Side-chain replacements in an antibody Fv modelled against a DUF6922 domain-containing protein from Actinomycetota

Target sequence: MKSDSIRAKAIGAGMVPKTIPAGLQPILWSKSIHNIDIKKDKIYIIHQVLSYGSMDDIRLLSRLYSRDEIISIFKNYPKRIYTRPVFLYLRDFLLKIGPVLDEKDYVKNIARPSK

Starting Fv sequence: VH: QVQLQQSGAELVKPGASVKLSCKASGYSFLGYDIYWVKQRPGQGLEWIGEITPYDGKTNFNEKFKSKATLTVDKSSSTAYMQLSSLTSEDSAVYYCTRMTLRSYWGQGTLVTVSA VL: DIQMTQSPASLSVSVGETVTITCRASENIGKLLAWYQQKQGKSPQLLVYAAEDLADGVPSRFSGSGSGTQYSLKINSLQSEDFGSYYCQHMDSNSITFGGGTKLEIK

Structure prediction before any mutation:
Amino acid sequence: MKSDSIRAKAIGAGMVPKTIPAGLQPILWSKSIHNIDIKKDKIYIIHQVLSYGSMDDIRLLSRLYSRDEIISIFKNYPKRIYTRPVFLYLRDFLLKIGPVLDEKDYVKNIARPSK
Amino acid sequence: QVQLQQSGAELVKPGASVKLSCKASGYSFLGYDIYWVKQRPGQGLEWIGEITPYDGKTNFNEKFKSKATLTVDKSSSTAYMQLSSLTSEDSAVYYCTRMTLRSYWGQGTLVTVSA
Amino acid sequence: DIQMTQSPASLSVSVGETVTITCRASENIGKLLAWYQQKQGKSPQLLVYAAEDLADGVPSRFSGSGSGTQYSLKINSLQSEDFGSYYCQHMDSNSITFGGGTKLEIK
Repeated sequence: MKSDSIRAKAIGAGMVPKTIPAGLQPILWSKSIHNIDIKKDKIYIIHQVLSYGSMDDIRLLSRLYSRDEIISIFKNYPKRIYTRPVFLYLRDFLLKIGPVLDEKDYVKNIARPSK
Repeated sequence: QVQLQQSGAELVKPGASVKLSCKASGYSFLGYDIYWVKQRPGQGLEWIGEITPYDGKTNFNEKFKSKATLTVDKSSSTAYMQLSSLTSEDSAVYYCTRMTLRSYWGQGTLVTVSA
Repeated sequence: DIQMTQSPASLSVSVGETVTITCRASENIGKLLAWYQQKQGKSPQLLVYAAEDLADGVPSRFSGSGSGTQYSLKINSLQSEDFGSYYCQHMDSNSITFGGGTKLEIK
């Protein structure tokens, strides 16, 4: 009995489109996940998850984008939406980009003295 | 002020090599990649490659992998590009640049390859 | 590799006119696109970043738009200092690709 139509019906398994996990909707507040495109909205999704997501949310992000893609967007398309502790954690420990990436392009309210 | 100061024009013979320099000032040199771009007279812009000053990692346009060598000197905040086995096709202006959100370009170095 | 098809290759226009320059990418590039201006004899200068964000100091008569594979640079009420060459540019983690350029000339 030949190995059969079950494998043929799974022919799209390696081609299944990536979809945004519903668990990310609370931190993707500018758009419904039904209206988000993982290619068109890449800059938005990556920054929102890195800035506001839990570690579980960041793990979901890595299902959507490779590490190199995430690093490239973070380095080359900065957004000034981060707190300083989150930025430092991302730069130095999670993404390991190097200790000299300028926080002024990432940290909101950096021009205001806090203490 | 951010400045990328490039070395002066070069007149060289076919088959020779040339080493161009790009001295950065006014920003955290180690935090941003340096990109090299070729422009032949009256032509468009063509990416050669990039180098990450922090760890020396490079990435090249396949067309230039055997033509160009990229290095940095961290202590002098200077990036270098060596072009080897020069031909008339290598006659161009060469720019170094920091592209991303705050883009800065060197003034360009004219290389003329003439018998 | 991603290819960027820029059009038109050249334009001859008068001061005060509105100009639109387009770039088409061979695949969806997710707004990873910039626009540069190069005046004759000068280095390129960034105009628009991430498809639609104006760089610091760029006049508001410049605007970028687009998503997916289709992107445009619009110059409203063209000024004499706006003549020169314009390039779109895609950058991702692997490569950088420039459009072929658009030369904007005084009519």

The site spans helices and loops and is rich in lysine. Initially, light-chain N28 lies against target K39 and K40, light-chain L32 against target I43, I73 and Y77, and light-chain M91 against target N76. Heavy-chain D33 and R102 form salt bridges with target K75 and D105, respectively. Numbering is sequential along each chain.

All structures and binding changes are computational predictions, unconfirmed by measurement. Each variant is built on and compared with the working design, the best so far.

Variant 1 is heavy-chain L30->W + light-chain G30->N. Predicted outcome: a large loss of affinity. The leucine grazes target V100, and the glycine grazes target K39, K40 and I43. Both replacements add bulk and may crowd the interface, but no reliable pose emerges to test this.

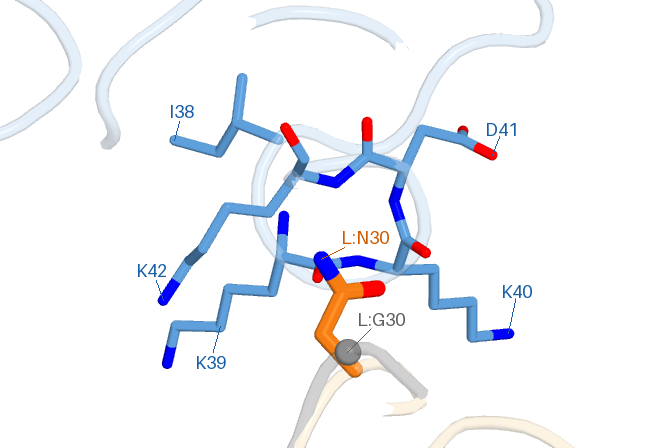
Light-chain G30->N, laid onto the earlier pose, near target K39, K40 and K42, with the old side chain gray, the new one orange and target residues blue. Here and below, any dashes link polar atoms that lie close in one sampled model; the description keeps to bonds found in a majority of the models.

Introducing light-chain Y49->L + M91->I is expected to lower binding sharply. Framework residue Y49 brushes target Y77 and P78, while M91 rests on target N76 and makes a backbone hydrogen bond to target Y77. The variant cannot be placed with confidence; branched isoleucine may lack methionine's reach and flexibility.

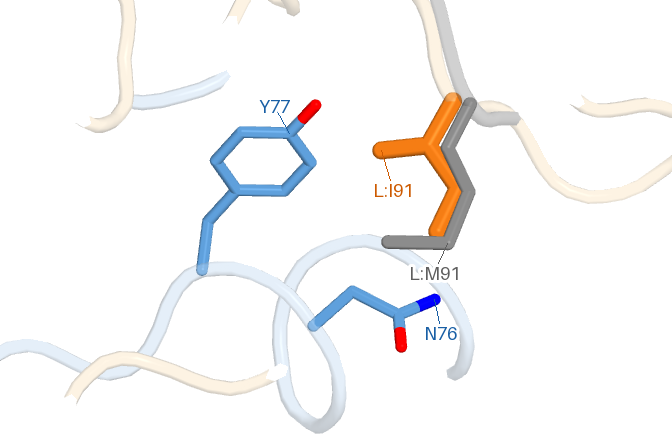
Light-chain M91->I beside target N76 and Y77.

It would seem that heavy-chain S28->G + Y32->W leaves predicted affinity far lower. The serine only skims target V100, whereas the tyrosine packs against target L101. The larger indole may fit poorly there, although the uncertain pose leaves the cause open.

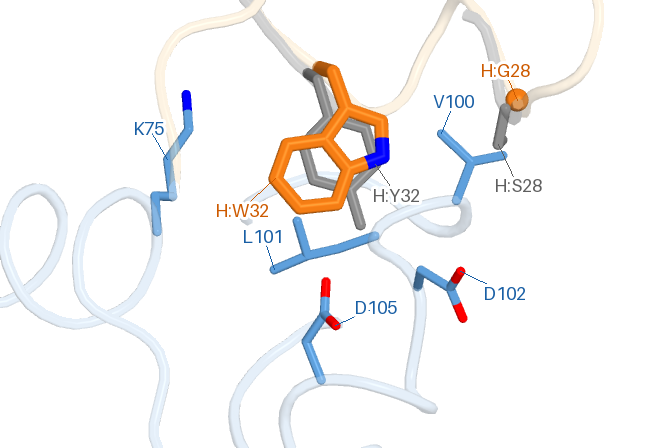
Heavy-chain S28->G + Y32->W, laid onto the earlier pose, near target K75, V100 and L101.

When heavy-chain T100->S + light-chain L32->P is applied, modelled binding weakens greatly. The threonine touches target N76, and the leucine covers target I43, I73 and Y77. Both replacements remove nonpolar surface, and proline also constrains the backbone. Either effect could explain why no dependable pose is found.

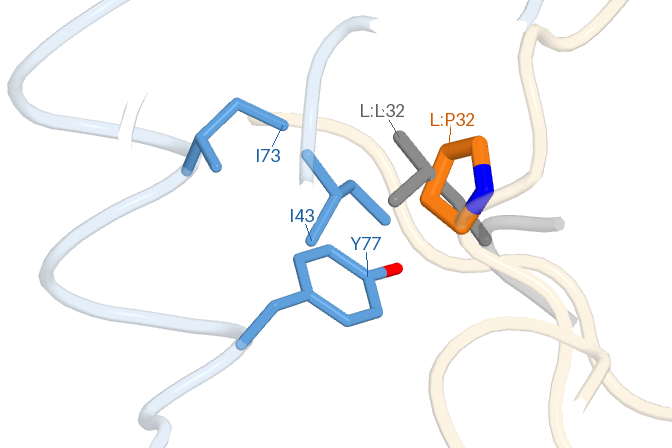
Light-chain L32->P beside target I43, I73 and Y77.

If the binder takes on light-chain L32->E + M91->R, its predicted engagement with the target is enhanced. In a shifted pose, E32 keeps the packing on target I73 and Y77 and trades target I43 for a salt bridge with target K42. R91 retains methionine's contacts and adds a hydrogen bond to target N76. Light-chain A50 meets target Y77, while heavy-chain T100 leaves target N76. Both new side chains plausibly suit the site by pairing a stem that packs with a polar tip. Both enter the working design.

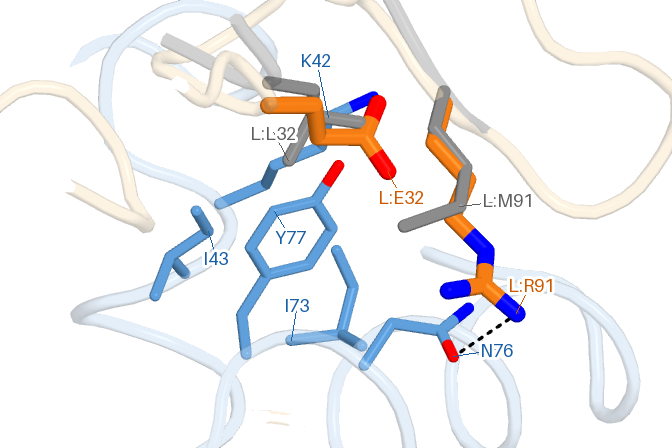
Light-chain L32->E + M91->R among target K42, I43, I73, N76 and Y77.

Variant 6 is light-chain G30->L + Y49->R. Predicted outcome: a loss of affinity. The Fv adopts a different pose. Where glycine skirted target K39, K40, K42 and I43, leucine lies against target S30, K31, D41 and Y44. Residue 49 exchanges a slight contact with target P78 for proximity to target R80, a potentially repulsive like charge. The working design is unchanged.

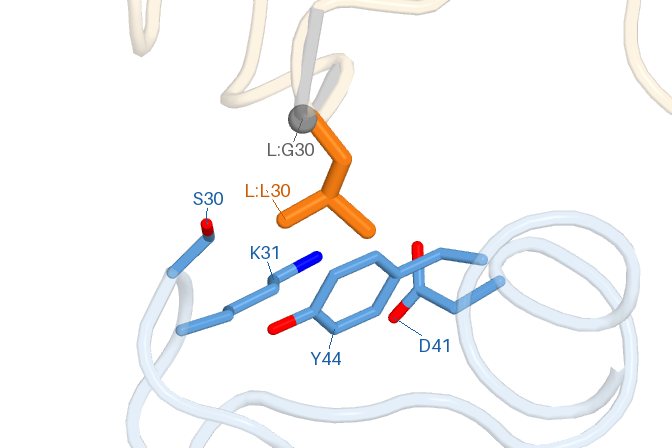
Light-chain G30->L, with the old binder laid onto the new pose, near target S30, K31, D41 and Y44.

Introducing heavy-chain D33->N + L101->S is expected to lower binding. Neutral asparagine loses the salt bridge with target K75, and serine keeps leucine's contact with target P78 but not with target D105. Heavy-chain R102 also loses a salt bridge with target D102. Weaker charge pairing and reduced packing may both contribute.

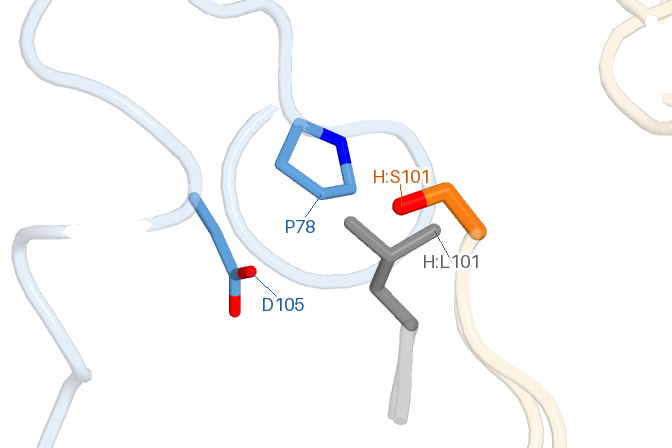
Heavy-chain L101->S beside target P78 and D105.

It would seem that heavy-chain R102->F + light-chain E32->M leaves predicted affinity lower. Phenylalanine rests on target D105 but cannot reproduce arginine's salt bridges with target D102 and D105. Methionine covers target I43, I73 and Y77, as the original leucine did, without the bridge to target K42. Nonpolar packing appears to be a poor substitute for these ion pairs taken together.

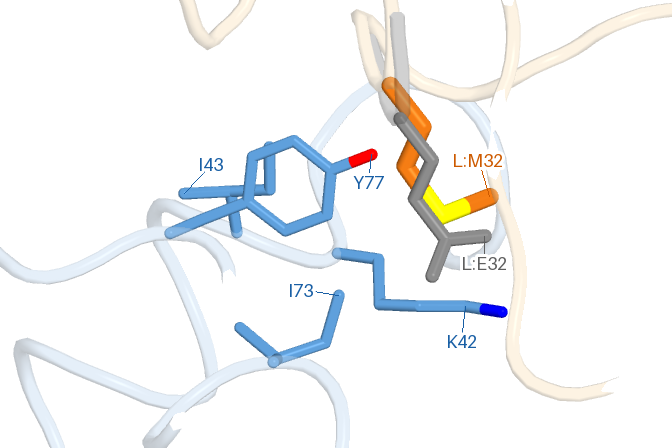
Light-chain E32->M among target K42, I43, I73 and Y77.

When heavy-chain S28->T + light-chain N28->D is applied, modelled binding strengthens. Aspartate preserves asparagine's packing on target K39 and K40 and adds a salt bridge to the latter, despite the like charge of nearby target D37. Threonine loses serine's faint contact with target V100. The new ion pair is a plausible explanation, although it is not tested alone. Both replacements are carried forward.

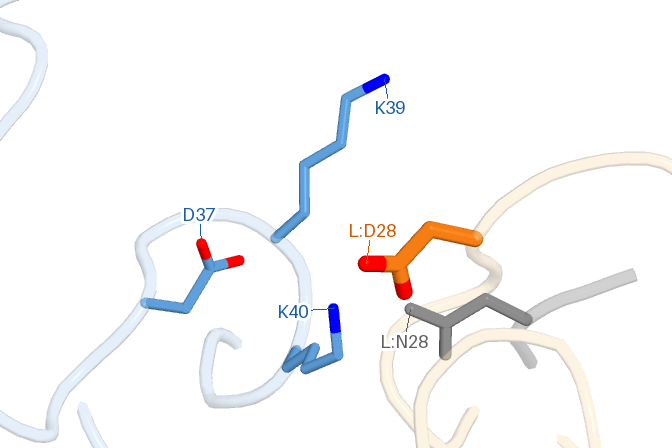
Light-chain N28->D beside target D37, K39 and K40.

If the binder takes on heavy-chain E50->W + light-chain S95->P, its predicted engagement is enhanced. Neither position contacts the target consistently before or after, so any effect is presumably indirect. The pose shifts: heavy-chain Y54 reaches target V100, heavy-chain R102 lies against target K115, and light-chain E32 hydrogen-bonds to target Y77. In exchange, heavy-chain L101 leaves target D105, heavy-chain R102 loses its bridge to target D102, and light-chain R91 its hydrogen bond to target N76. The pair joins the working design.

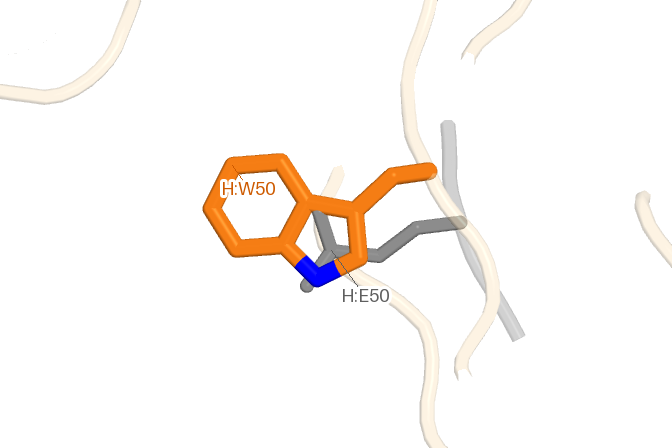
Heavy-chain E50->W, with no target residue close enough to be drawn.

Variant 11 is light-chain D28->Y + R91->N. Predicted outcome: a large loss of affinity. Tyrosine cannot supply aspartate's salt bridge with target K40, and asparagine is probably too short to pack along target N76 and Y77 as arginine does. The model offers no trustworthy pose.

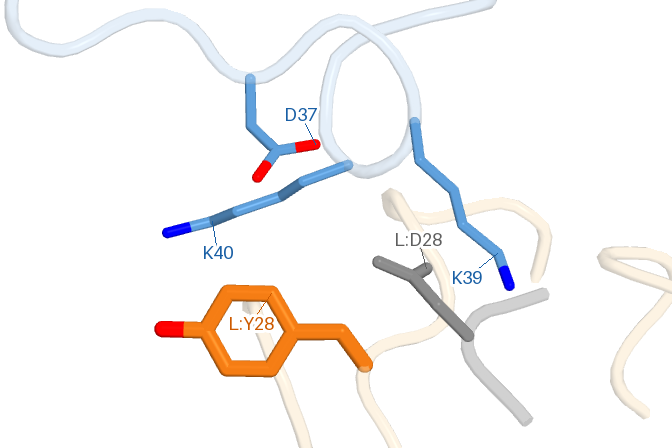
Light-chain D28->Y near target D37, K39 and K40.

Introducing heavy-chain Y104->F + light-chain I29->S is expected to lower binding. The tyrosine grazes target K115 and the isoleucine grazes target K39 and K42; neither successor makes steady contact. Heavy-chain R102 also stops packing against target K115. These modest changes explain little, though isoleucine may help support its loop.

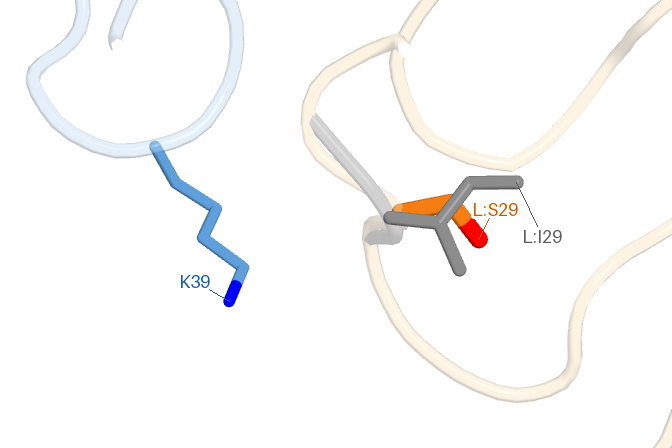
Light-chain I29->S near target K39.

It would seem that heavy-chain Y35->W + Y54->N leaves predicted affinity far lower. Y35 brushes target N76 and Y54 lies over target P99 and V100, but neither new residue holds a contact. The pose shifts, separating heavy-chain D33 from target K75 and light-chain R91 from target Y77. Gains elsewhere, including a salt bridge from light-chain E32 to target K9, apparently do not compensate.

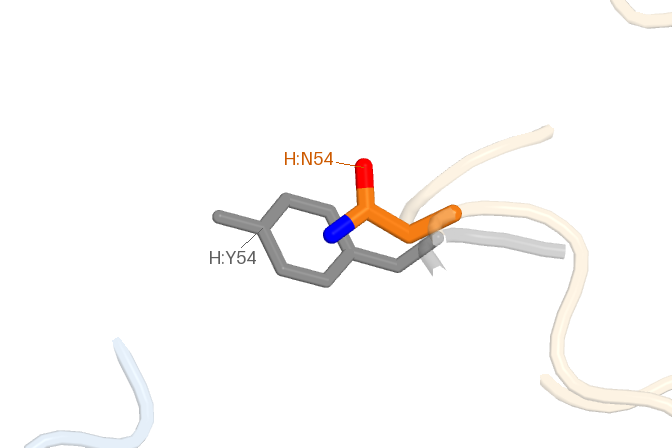
Heavy-chain Y54->N, with the old binder laid onto the new pose and no target residue close enough to be drawn.

When heavy-chain T52->Y + light-chain E32->Y is applied, modelled binding weakens greatly. The threonine sits at the edge of target K75, while the glutamate bridges to target K42 and hydrogen-bonds to target Y77. No convincing pose remains. Lost charge pairing or crowding by either ring could be responsible.

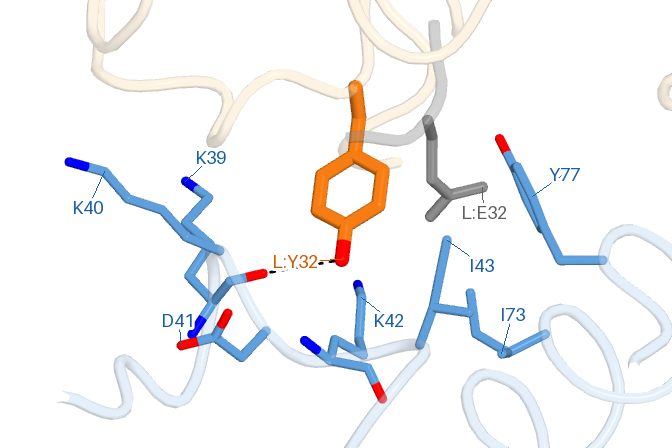
Light-chain E32->Y, with surrounding target residues including K42, I43, I73 and Y77.

If the binder takes on heavy-chain L101->Y + light-chain D28->N, its predicted engagement is roughly preserved. Tyrosine keeps the contact with target P78 and adds packing and a hydrogen bond to target D105. Asparagine still touches target K39 but loses the bridge to target K40. Gain and loss may cancel, and the working design stays as it is.

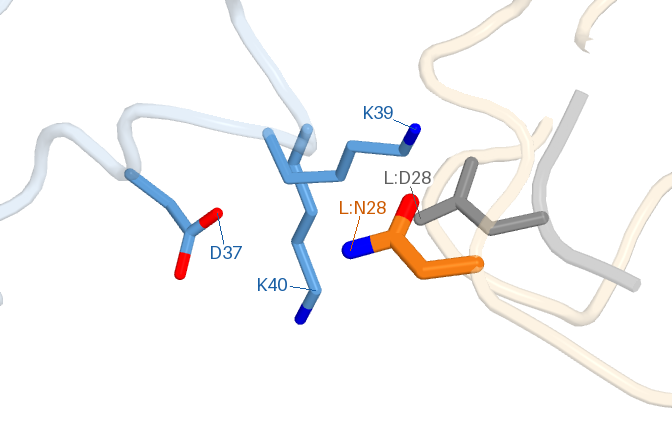
Light-chain D28->N beside target D37, K39 and K40.

Variant 16 is light-chain R91->Q + D92->T. Predicted outcome: a large loss of affinity. Glutamine only skims target N76 and Y77, where arginine packed. Threonine gives up aspartate's salt bridges with target K39 and K42, barely reaching the latter. As the pose shifts, light-chain D28 loses its bridge to target K40 and light-chain E32 its hydrogen bond to target Y77, suggesting that these contacts support one another.

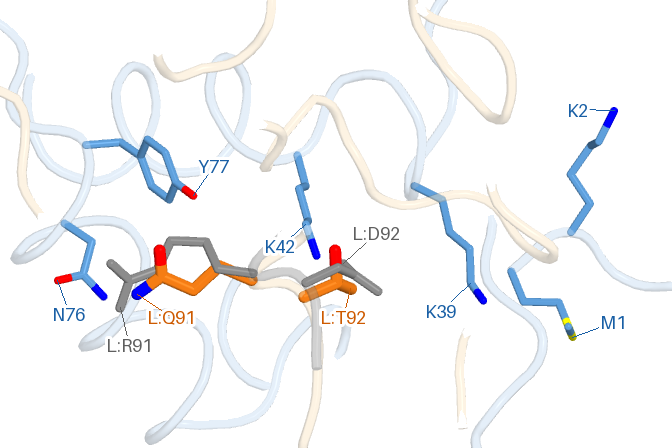
Light-chain R91->Q + D92->T near target K39, K42, N76 and Y77.

The best design overall is variant 10, carrying heavy-chain S28->T + E50->W and light-chain N28->D + L32->E + M91->R + S95->P. Its predicted binding is far better than that of the starting Fv, with moderate confidence in the modelled interface.

Final Fv sequence: VH: QVQLQQSGAELVKPGASVKLSCKASGYTFLGYDIYWVKQRPGQGLEWIGWITPYDGKTNFNEKFKSKATLTVDKSSSTAYMQLSSLTSEDSAVYYCTRMTLRSYWGQGTLVTVSA VL: DIQMTQSPASLSVSVGETVTITCRASEDIGKELAWYQQKQGKSPQLLVYAAEDLADGVPSRFSGSGSGTQYSLKINSLQSEDFGSYYCQHRDSNPITFGGGTKLEIK

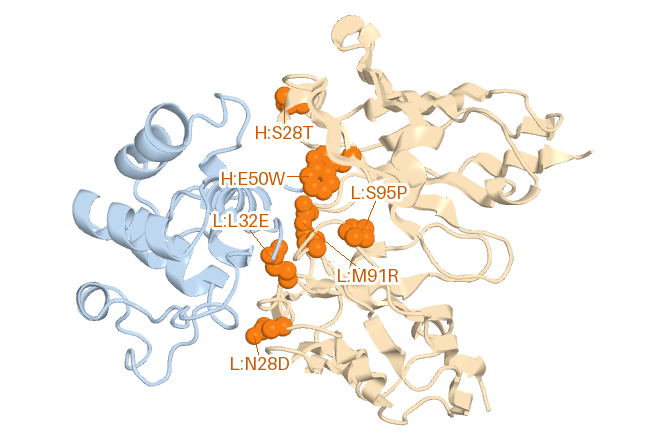
The final complex, with the target pale blue, the binder pale orange and side chains that differ from the start shown as orange spheres.

The predictions favor acidic side chains at light-chain 28, 32 and 92, facing target K39, K40 and K42, and a long, unbranched side chain at light-chain 91, best as arginine, along target N76 and Y77. Glutamate at light-chain 32 also packs on target I73 and Y77, and light-chain D56 pairs with target R112. On the other chain, they favor an acid at heavy-chain 33 for target K75, arginine at heavy-chain 102 for target D105, tyrosine at heavy-chain 54 over target P99 and V100, and leucine or tyrosine at heavy-chain 101 against target P78. Heavy-chain W50 and light-chain P95 are favored together without direct contact.

The predictions argue against removing these charge pairs without compensation, shortening light-chain 91, enlarging light-chain G30, or placing proline or tyrosine at light-chain 32. Because every variant combines replacements, each single-position preference remains an inference.